The target is a DNA binding domain-containing protein of the excisionase family, from Bradyrhizobium.

Target sequence: MTKQEIEELLSKPAITPDQLLRSQILPIGRNTIYDAISSGELASMKVGKKKLILTAPLRKQLGI

Starting binder: SEREEIAAIGERIGEQNIELFRLINEDPDAEERRKNARLLLDAFRGQVEFPFAKYPGSKRARRFKERVVAAIKDYIDRPGKAELDALIAALRSI

Predicted complex (target, then binder):
């Protein structure tokens, strides 16, 4: 993924776990993403049964 | 042009947020809708910080941000259909 594609993705207010996985911004697998959501290591919101990852806290964690 | 770029930024931000507020409004639990709307308010404030930074004196960008923040706060206070409709209108108001 290019720097421009990463910037465009992280410009959204929230992204899905699949979007984060496919982006390879973090070199981690699906199970690790969901574990991090559950532990609070990835800031998220719950909407019904879905989880969305909040991009502003993610950008702070990554220093971007 | 500056005018066209501001419009494009606002339209993209508006549509992204409309999608999310419609999604949270599907939850029948008003307290969950409030909780999620508070998260989206914070997300919106972060989202508008950089794209409009090129145009710091723009009244259009400032008014858009102010209208949306006010509408999100109204939805948090009363997360009902009328408040969602007003919020969608604000998100389209660039």
């Amino acid at each position: 993924m290019t720097k421009q594609e990463i910037e465009e993705l992280l410009s959204k207010p929230a992204i899905t776990p699949d979007q984060l996985l496919r982006s390879q911004i973090l070199p981690i697998g699906r199970n690790t993403i969901y574990d991090a959501i559950s532990s609070g290591e990835l800031a998220s919101m719950k909407v019904g049964k879905k989880k969305l990852i909040l991009t502003a806290p993610l950008r702070k964690q990554l220093g971007i | 042009s500056e005018r066209e770029e501001i419009a494009a930024i606002g339209e993209r931000i508006g549509e992204q947020n409309i999608e999310l507020f419609r999604l949270i409004n599907e939850d029948p639990d008003a307290e969950e809708r409030r909780k999620n709307a508070r998260l989206l308010l914070d997300a919106f404030r972060g989202q508008v910080e950089f794209p409009f930074a090129k145009y710091p004196g723009s009244k259009r960008a400032r008014r858009f941000k102010e209208r949306v923040v006010a509408a999100i706060k109204d939805y948090i206070d009363r997360p009902g259909k009328a408040e969602l409709d007003a919020l969608i209108a604000a998100l389209r108001s660039i």

Every structure and every change in binding described here comes from computer prediction, and none has been measured.

## Trial 1: position 16

Gln16Leu, in the binder's first helix, brings a large predicted loss. The original glutamine rests against Lys12 and Pro13 in a target loop. Leucine trades its polar amide for a branched hydrocarbon, and the binder no longer settles into a reliable pose, so there are no new contacts to explain the loss. The starting sequence remains the best design so far.

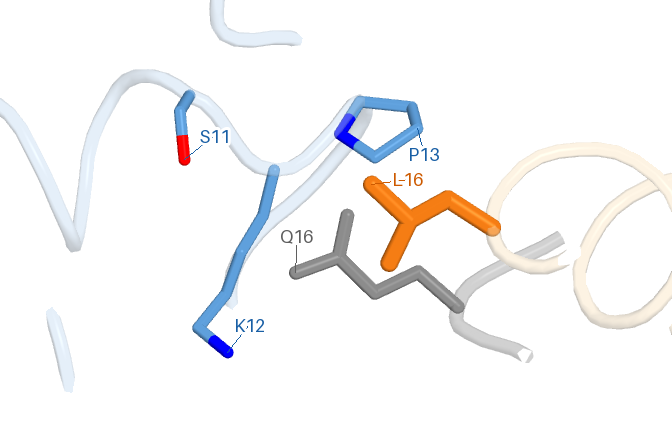
Gln16Leu beside the target's Ser11, Lys12 and Pro13, with the old side chain in gray, the new one in orange and target residues in blue. Here and below, any dashes link polar atoms that lie close in one sampled model; some don't hold up in repeat predictions, and the text doesn't count them.

## Trial 2: positions 16, 23 and 46

With Gln16Leu/Leu23Glu/Gly46Ala, computed binding goes up. Leu16 lies against the target's Lys12 and Pro13, as glutamine did. Further along the first helix, Glu23 exchanges leucine's contact with the target's Val47 for a salt bridge to its Lys50. Ala46, in the second helix, just grazes the target's Ala56.

The binder's Ile24 also leaves Val47, while its Arg12 gains hydrogen bonds to the target's Ser11 and Glu8 backbone, coming near the like-charged Lys12. Since Gln16Leu alone was predicted to be damaging, one or both of its companions must matter. The salt bridge is an attractive explanation, though it is not isolated here. All three edits are carried forward.

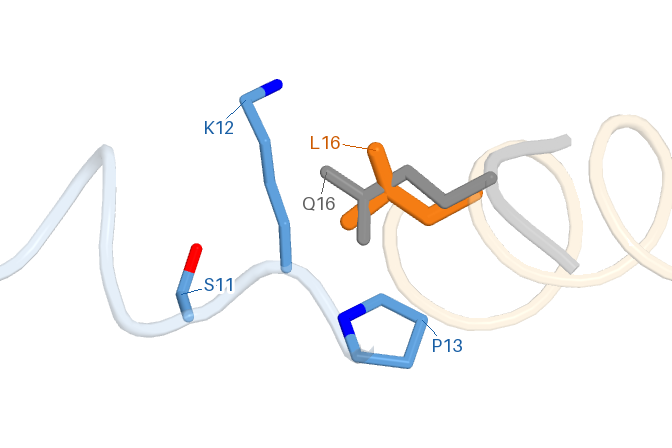
Gln16Leu with the target's Ser11, Lys12 and Pro13.

## Trial 3: positions 16, 20 and 40

Leu16Phe/Leu20Val/Leu40Met makes predicted binding much weaker. These binder leucines cover two target patches: Leu16 and Leu20 meet the loop around Pro13, and Leu40, in the second helix, meets Met45 on a strand. The replacements are all hydrophobic, yet no dependable complex emerges. Shape may therefore matter as well as greasiness, but the blame cannot be divided. The edits are dropped.

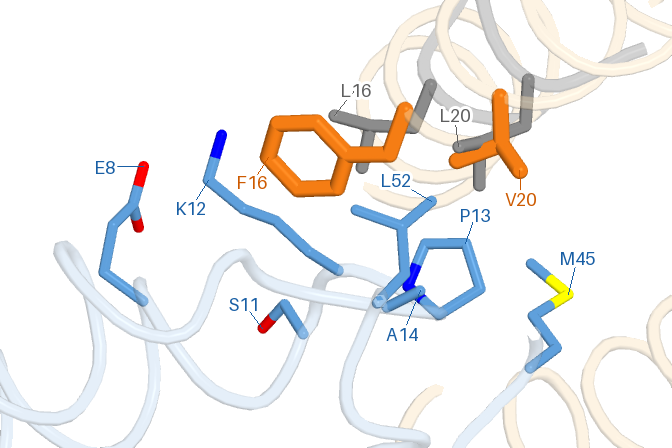
Leu16Phe and Leu20Val among target residues including Lys12, Pro13 and Met45.

## Trial 4: positions 17, 23 and 39

Asn17Thr/Glu23Leu/Leu39Trp is predicted to be severely damaging. In the best design so far, Asn17 only brushes the target's Pro13, Glu23 pairs with its Lys50, and Leu39 sits on its Met45. The variant cannot be placed with confidence and is discarded. Removing the charge, crowding Met45 with an indole and putting a beta-branched threonine in a helix could each contribute.

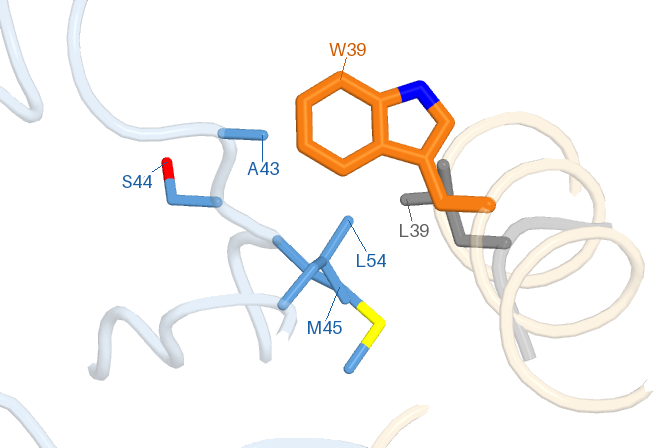
Leu39Trp near the target's Ala43, Ser44, Met45 and Leu54.

## Trial 5: positions 2, 23 and 61

Computed binding goes down with Glu2Arg/Glu23Leu/Ala61Leu. Binder positions 2 and 61 make no lasting contact with the target before or after. Leu23 returns to the target's Val47 at the price of the Lys50 salt bridge, while the binder's Ile24 regains Val47 and its Leu20 reaches the target's Ala14. The added hydrophobic contact apparently fails to replace the charge pair, although indirect effects of the other edits remain possible. None is kept.

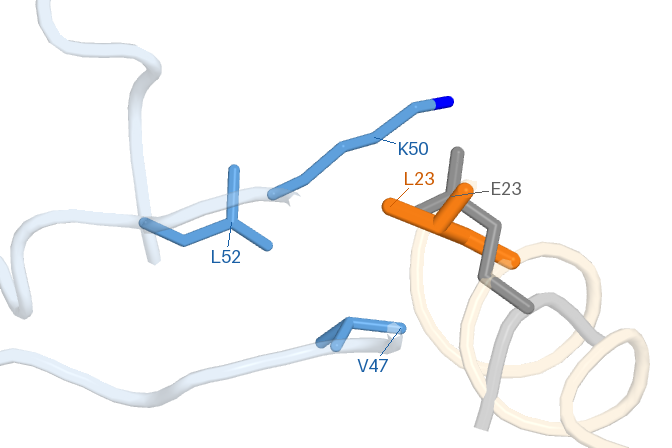
Glu23Leu with the target's Val47, Lys50 and Leu52.

## Trial 6: position 50

Phe50Arg yields a predicted gain. The phenylalanine, in the binder's second helix, had no stable partner on the target. Arginine forms a salt bridge with the target's Glu7 and lies against its Arg59. That puts two positive charges close together, but arginines can stack, and a nearby carboxylate probably eases the repulsion.

Elsewhere, the binder's Ile24 recovers the target's Val47, and its Arg12 loses the hydrogen bonds to Glu8 and Ser11. Arg50 joins the best design so far.

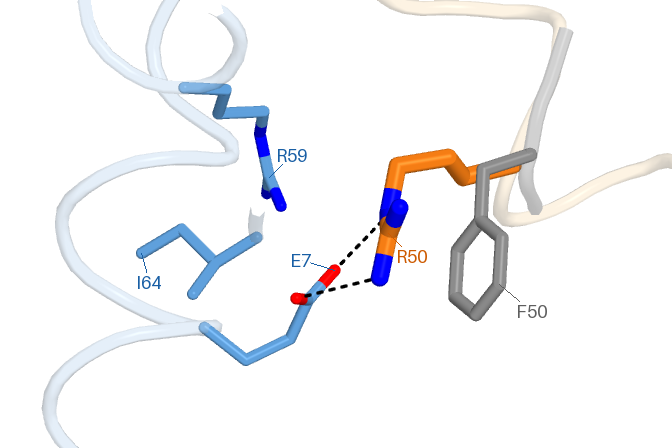
Phe50Arg with the target's Glu7, Arg59 and Ile64.

## Trial 7: position 77

Asp77Ala is predicted to be tolerated, with essentially no change. Neither side chain engages the target from this spot in the binder's third helix, so the lost charge has no interface partner to miss. Asp77 stays.

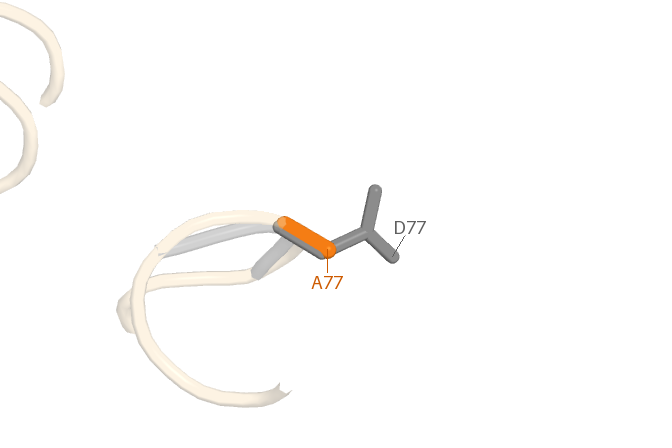
Asp77Ala, with no target residue close enough to be drawn.

## Trial 8: position 23

Glu23Ile sends computed binding sharply down. Isoleucine cannot make glutamate's salt bridge with the target's Lys50, and the prediction finds no convincing pose. Its beta-branching may also sit poorly in the helix. As a single edit, this is direct evidence for the value of Glu23, which is retained.

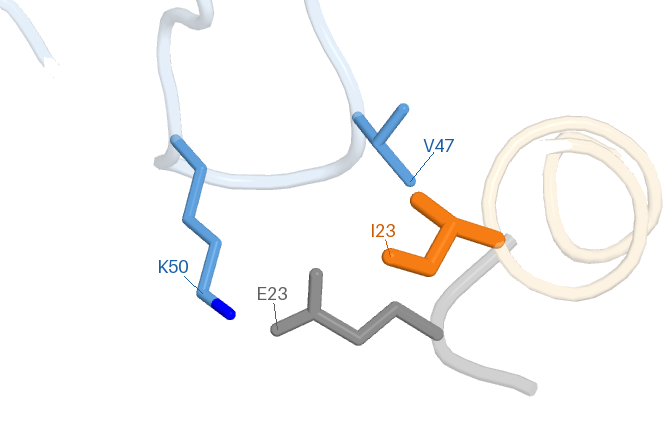
Glu23Ile beside the target's Val47 and Lys50.

## Trial 9: positions 16, 17 and 50

For Leu16Ile/Asn17His/Arg50Lys, the predicted loss is large. Ile16 holds the target's Pro13 but lets go of Lys12, while His17 leans on Pro13 more fully than asparagine did. Lys50 of the binder preserves the salt bridge to the target's Glu7 and remains near Arg59, but no longer packs against it. The binder's Arg12 regains a hydrogen bond to the target's Ser11.

Lysine may be paying for the like charge without arginine's compensating contact. Still, these modest shifts hardly explain so steep a fall, and no single edit can be blamed. All are rejected.

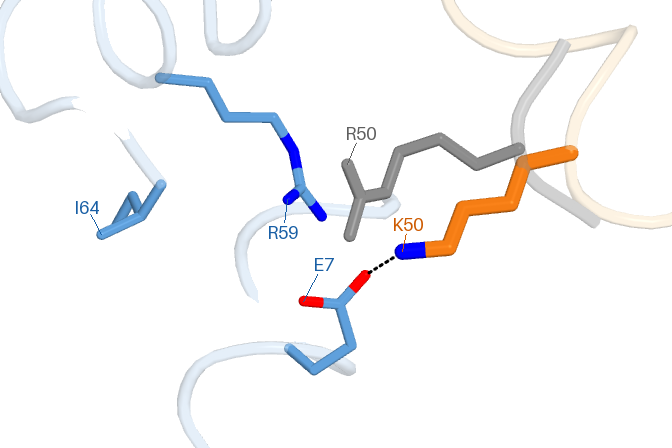
Arg50Lys with the target's Glu7, Arg59 and Ile64.

## Trial 10: position 16

Predicted binding is weaker with Leu16Phe. The ring keeps leucine's contacts with the target's Lys12 and Pro13 and extends to Ser11. However, the binder's Ile24 comes off the target's Val47, and its Arg12 moves away from Lys12. The larger side chain may shift how the first helix lies, improving local coverage at a cost further along. Leu16 is kept.

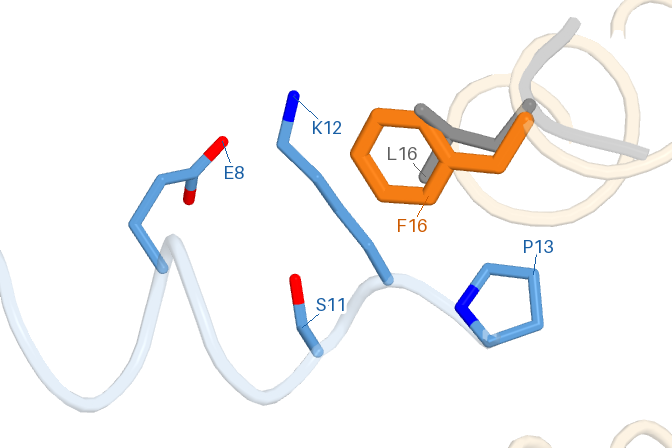
Leu16Phe with the target's Glu8, Ser11, Lys12 and Pro13.

## Trial 11: position 32

Glu32Asp leaves computed binding about where it was. The glutamate, in the binder's second helix, makes only glancing contact with the target's Lys46, and the shorter aspartate loses even that. These opposite charges seem to contribute little as a pair. The edit is not adopted.

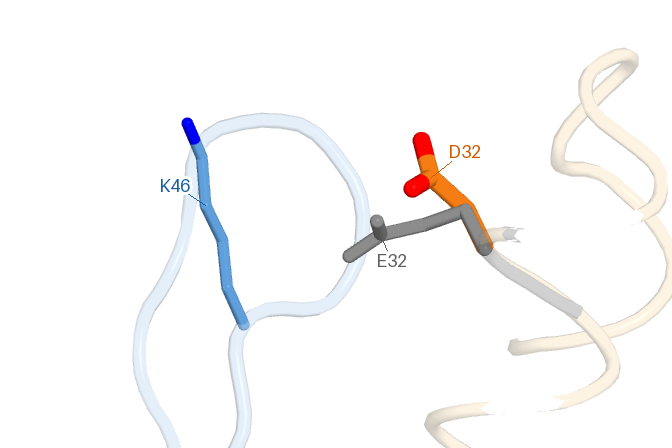
Glu32Asp near the target's Lys46.

## Trial 12: position 50

Arg50Gln results in a predicted loss. Glutamine is polar but shorter and uncharged, and it keeps neither the salt bridge to the target's Glu7 nor the packing on its Arg59. Relief from the like charge appears to be worth less than those interactions, so Arg50 remains.

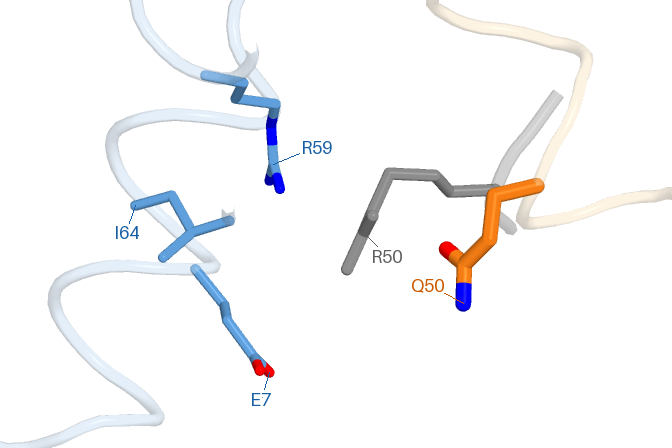
Arg50Gln with the target's Glu7, Arg59 and Ile64.

## Trial 13: positions 14, 54 and 56

Gly14Ala/Lys54Gly/Pro56Ala is predicted to be advantageous. Position 14 is in the binder's first helix, and 54 and 56 are in a loop. None has a steady target contact in either form, and the binder's Leu16 and Gln47 actually lose their packing on the target's Pro13.

The edited residues' contacts thus do not explain the gain. Alanine might steady the helix, or the altered loop might help seat the nearby Arg50, which in this design also hydrogen-bonds to the backbone of the target's Ile64. The three edits go forward together.

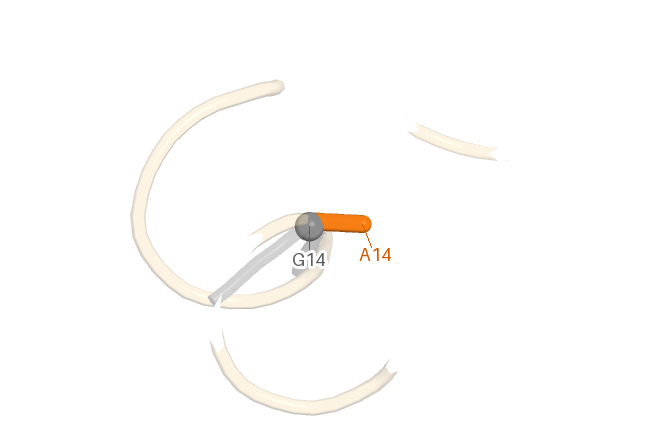
Gly14Ala, with no target residue near enough to be shown.

## Trial 14: positions 16, 36 and 46

Leu16Ala/Asn36Gly/Ala46Thr lowers computed binding. Ala16 only skims the target's Lys12, which leucine covered, and Pro13. In the second helix, Asn36 had packed on the target's Met45 and hydrogen-bonded to its Lys46 backbone, whereas glycine retains just a trace of the Met45 contact.

There are compensations. The binder's Thr46 packs on the target's Ala56, its Glu23 reaches Val47, its Asp27 forms a salt bridge with Lys46, and its Arg12 leaves the like-charged Lys12. These seem insufficient to offset trimming positions 16 and 36, and the variant is set aside.

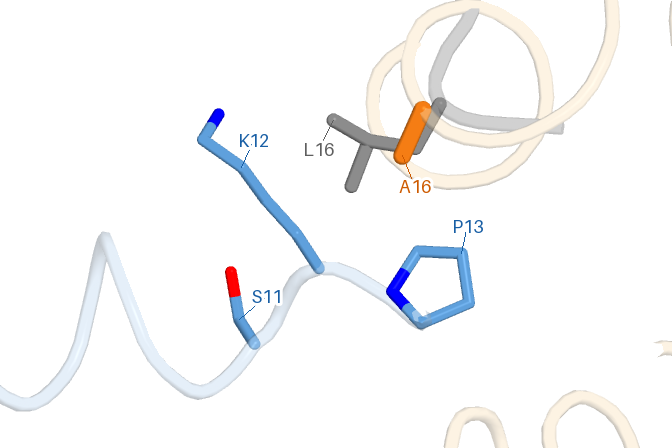
Leu16Ala with the target's Ser11, Lys12 and Pro13.

## Trial 15: positions 23, 36 and 50

Predicted binding falls steeply with Glu23Ala/Asn36His/Arg50Lys. Alanine cannot pair with the target's Lys50, histidine changes the geometry that let Asn36 reach the target's Lys46 backbone, and lysine lacks the broad guanidinium that Arg50 offers around the target's Glu7, Arg59 and Ile64. With no trustworthy pose, these remain possible causes only. The best design so far is unchanged.

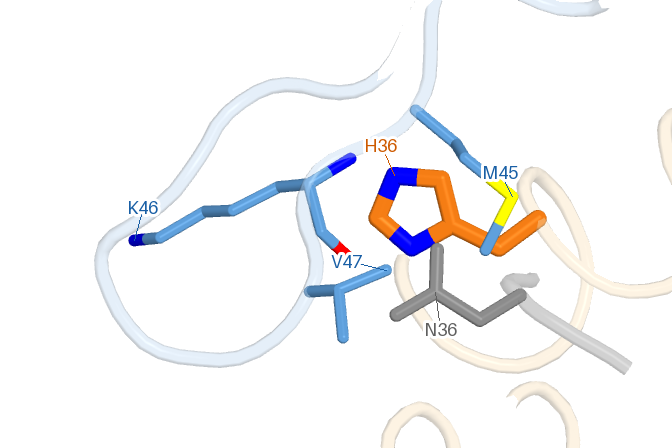
Asn36His beside the target's Met45, Lys46 and Val47.

## Trial 16: positions 12, 36 and 50

Arg12Ser/Asn36Val/Arg50Phe produces a large predicted loss. By now the binder's Arg12 forms a salt bridge with the target's Glu8, so the variant removes the partners of both Glu7 and Glu8. Valine also lacks a side-chain group to hydrogen-bond to the target's Lys46 backbone. The pose becomes uncertain, plausibly because several polar anchors go at once, and the edits are not retained.

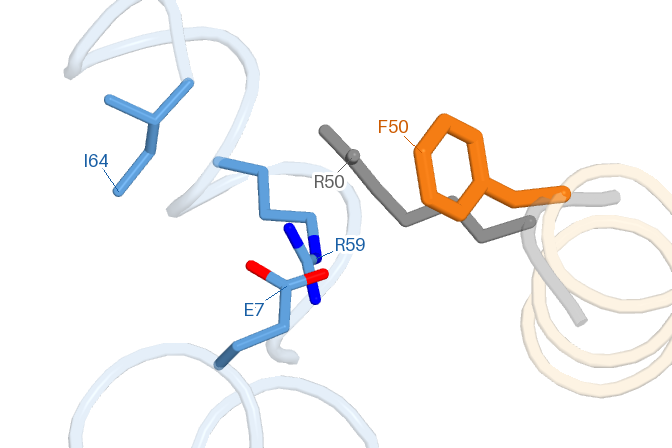
Arg50Phe, with the variant laid onto the earlier design's pose, near the target's Glu7, Arg59 and Ile64.

## The resulting design

The overall best is the design from trial 13, carrying Gly14Ala/Gln16Leu/Leu23Glu/Gly46Ala/Phe50Arg/Lys54Gly/Pro56Ala. Its interface is modelled with confidence, and its predicted binding is far stronger than that of the start.

Final binder: SEREEIAAIGERIAELNIELFREINEDPDAEERRKNARLLLDAFRAQVERPFAGYAGSKRARRFKERVVAAIKDYIDRPGKAELDALIAALRSI

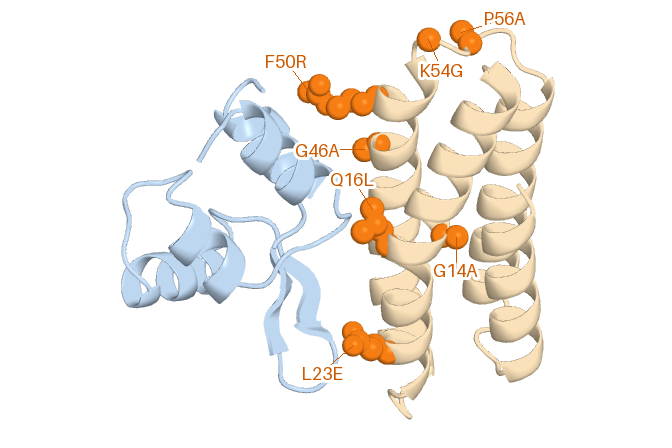
The whole final complex, with the target in pale blue, the binder in pale orange and the side chains that differ from the start as orange spheres.

## What this target wants

The predictions favor a hydrophobic center on the binder's first two helices, flanked by well-placed charges. The best-supported choices are glutamate at 23, facing the target's Lys50, and arginine at 50, meeting its Glu7, Arg59 and Ile64 backbone. Single edits back both.

In the center, the binder's Leu16 covers the target's Lys12, Leu20 and Ala43 cover Pro13, Ile24 meets Val47, and Leu39 and Leu40 rest on Met45. Medium-sized aliphatic side chains suit most of these sites, though leucine at 16 is favored only in company with other edits. The binder's Asn36 and Gln47 supply amides to the target's Lys46 and Ser11 backbone, and its Arg12 pairs with Glu8. These are sensible to preserve, although none was tested alone.

The predictions argue against hydrophobic residues at 23, phenylalanine or glutamine at 50, and an aromatic ring at 16. Lysine at 50 and replacements at 20, 36, 39 and 40 fared poorly, but only in combinations. The edits at 32 and 77 made little difference, whereas the noncontacting set of Ala14, Gly54 and Ala56 in the binder is worth keeping together for its predicted gain.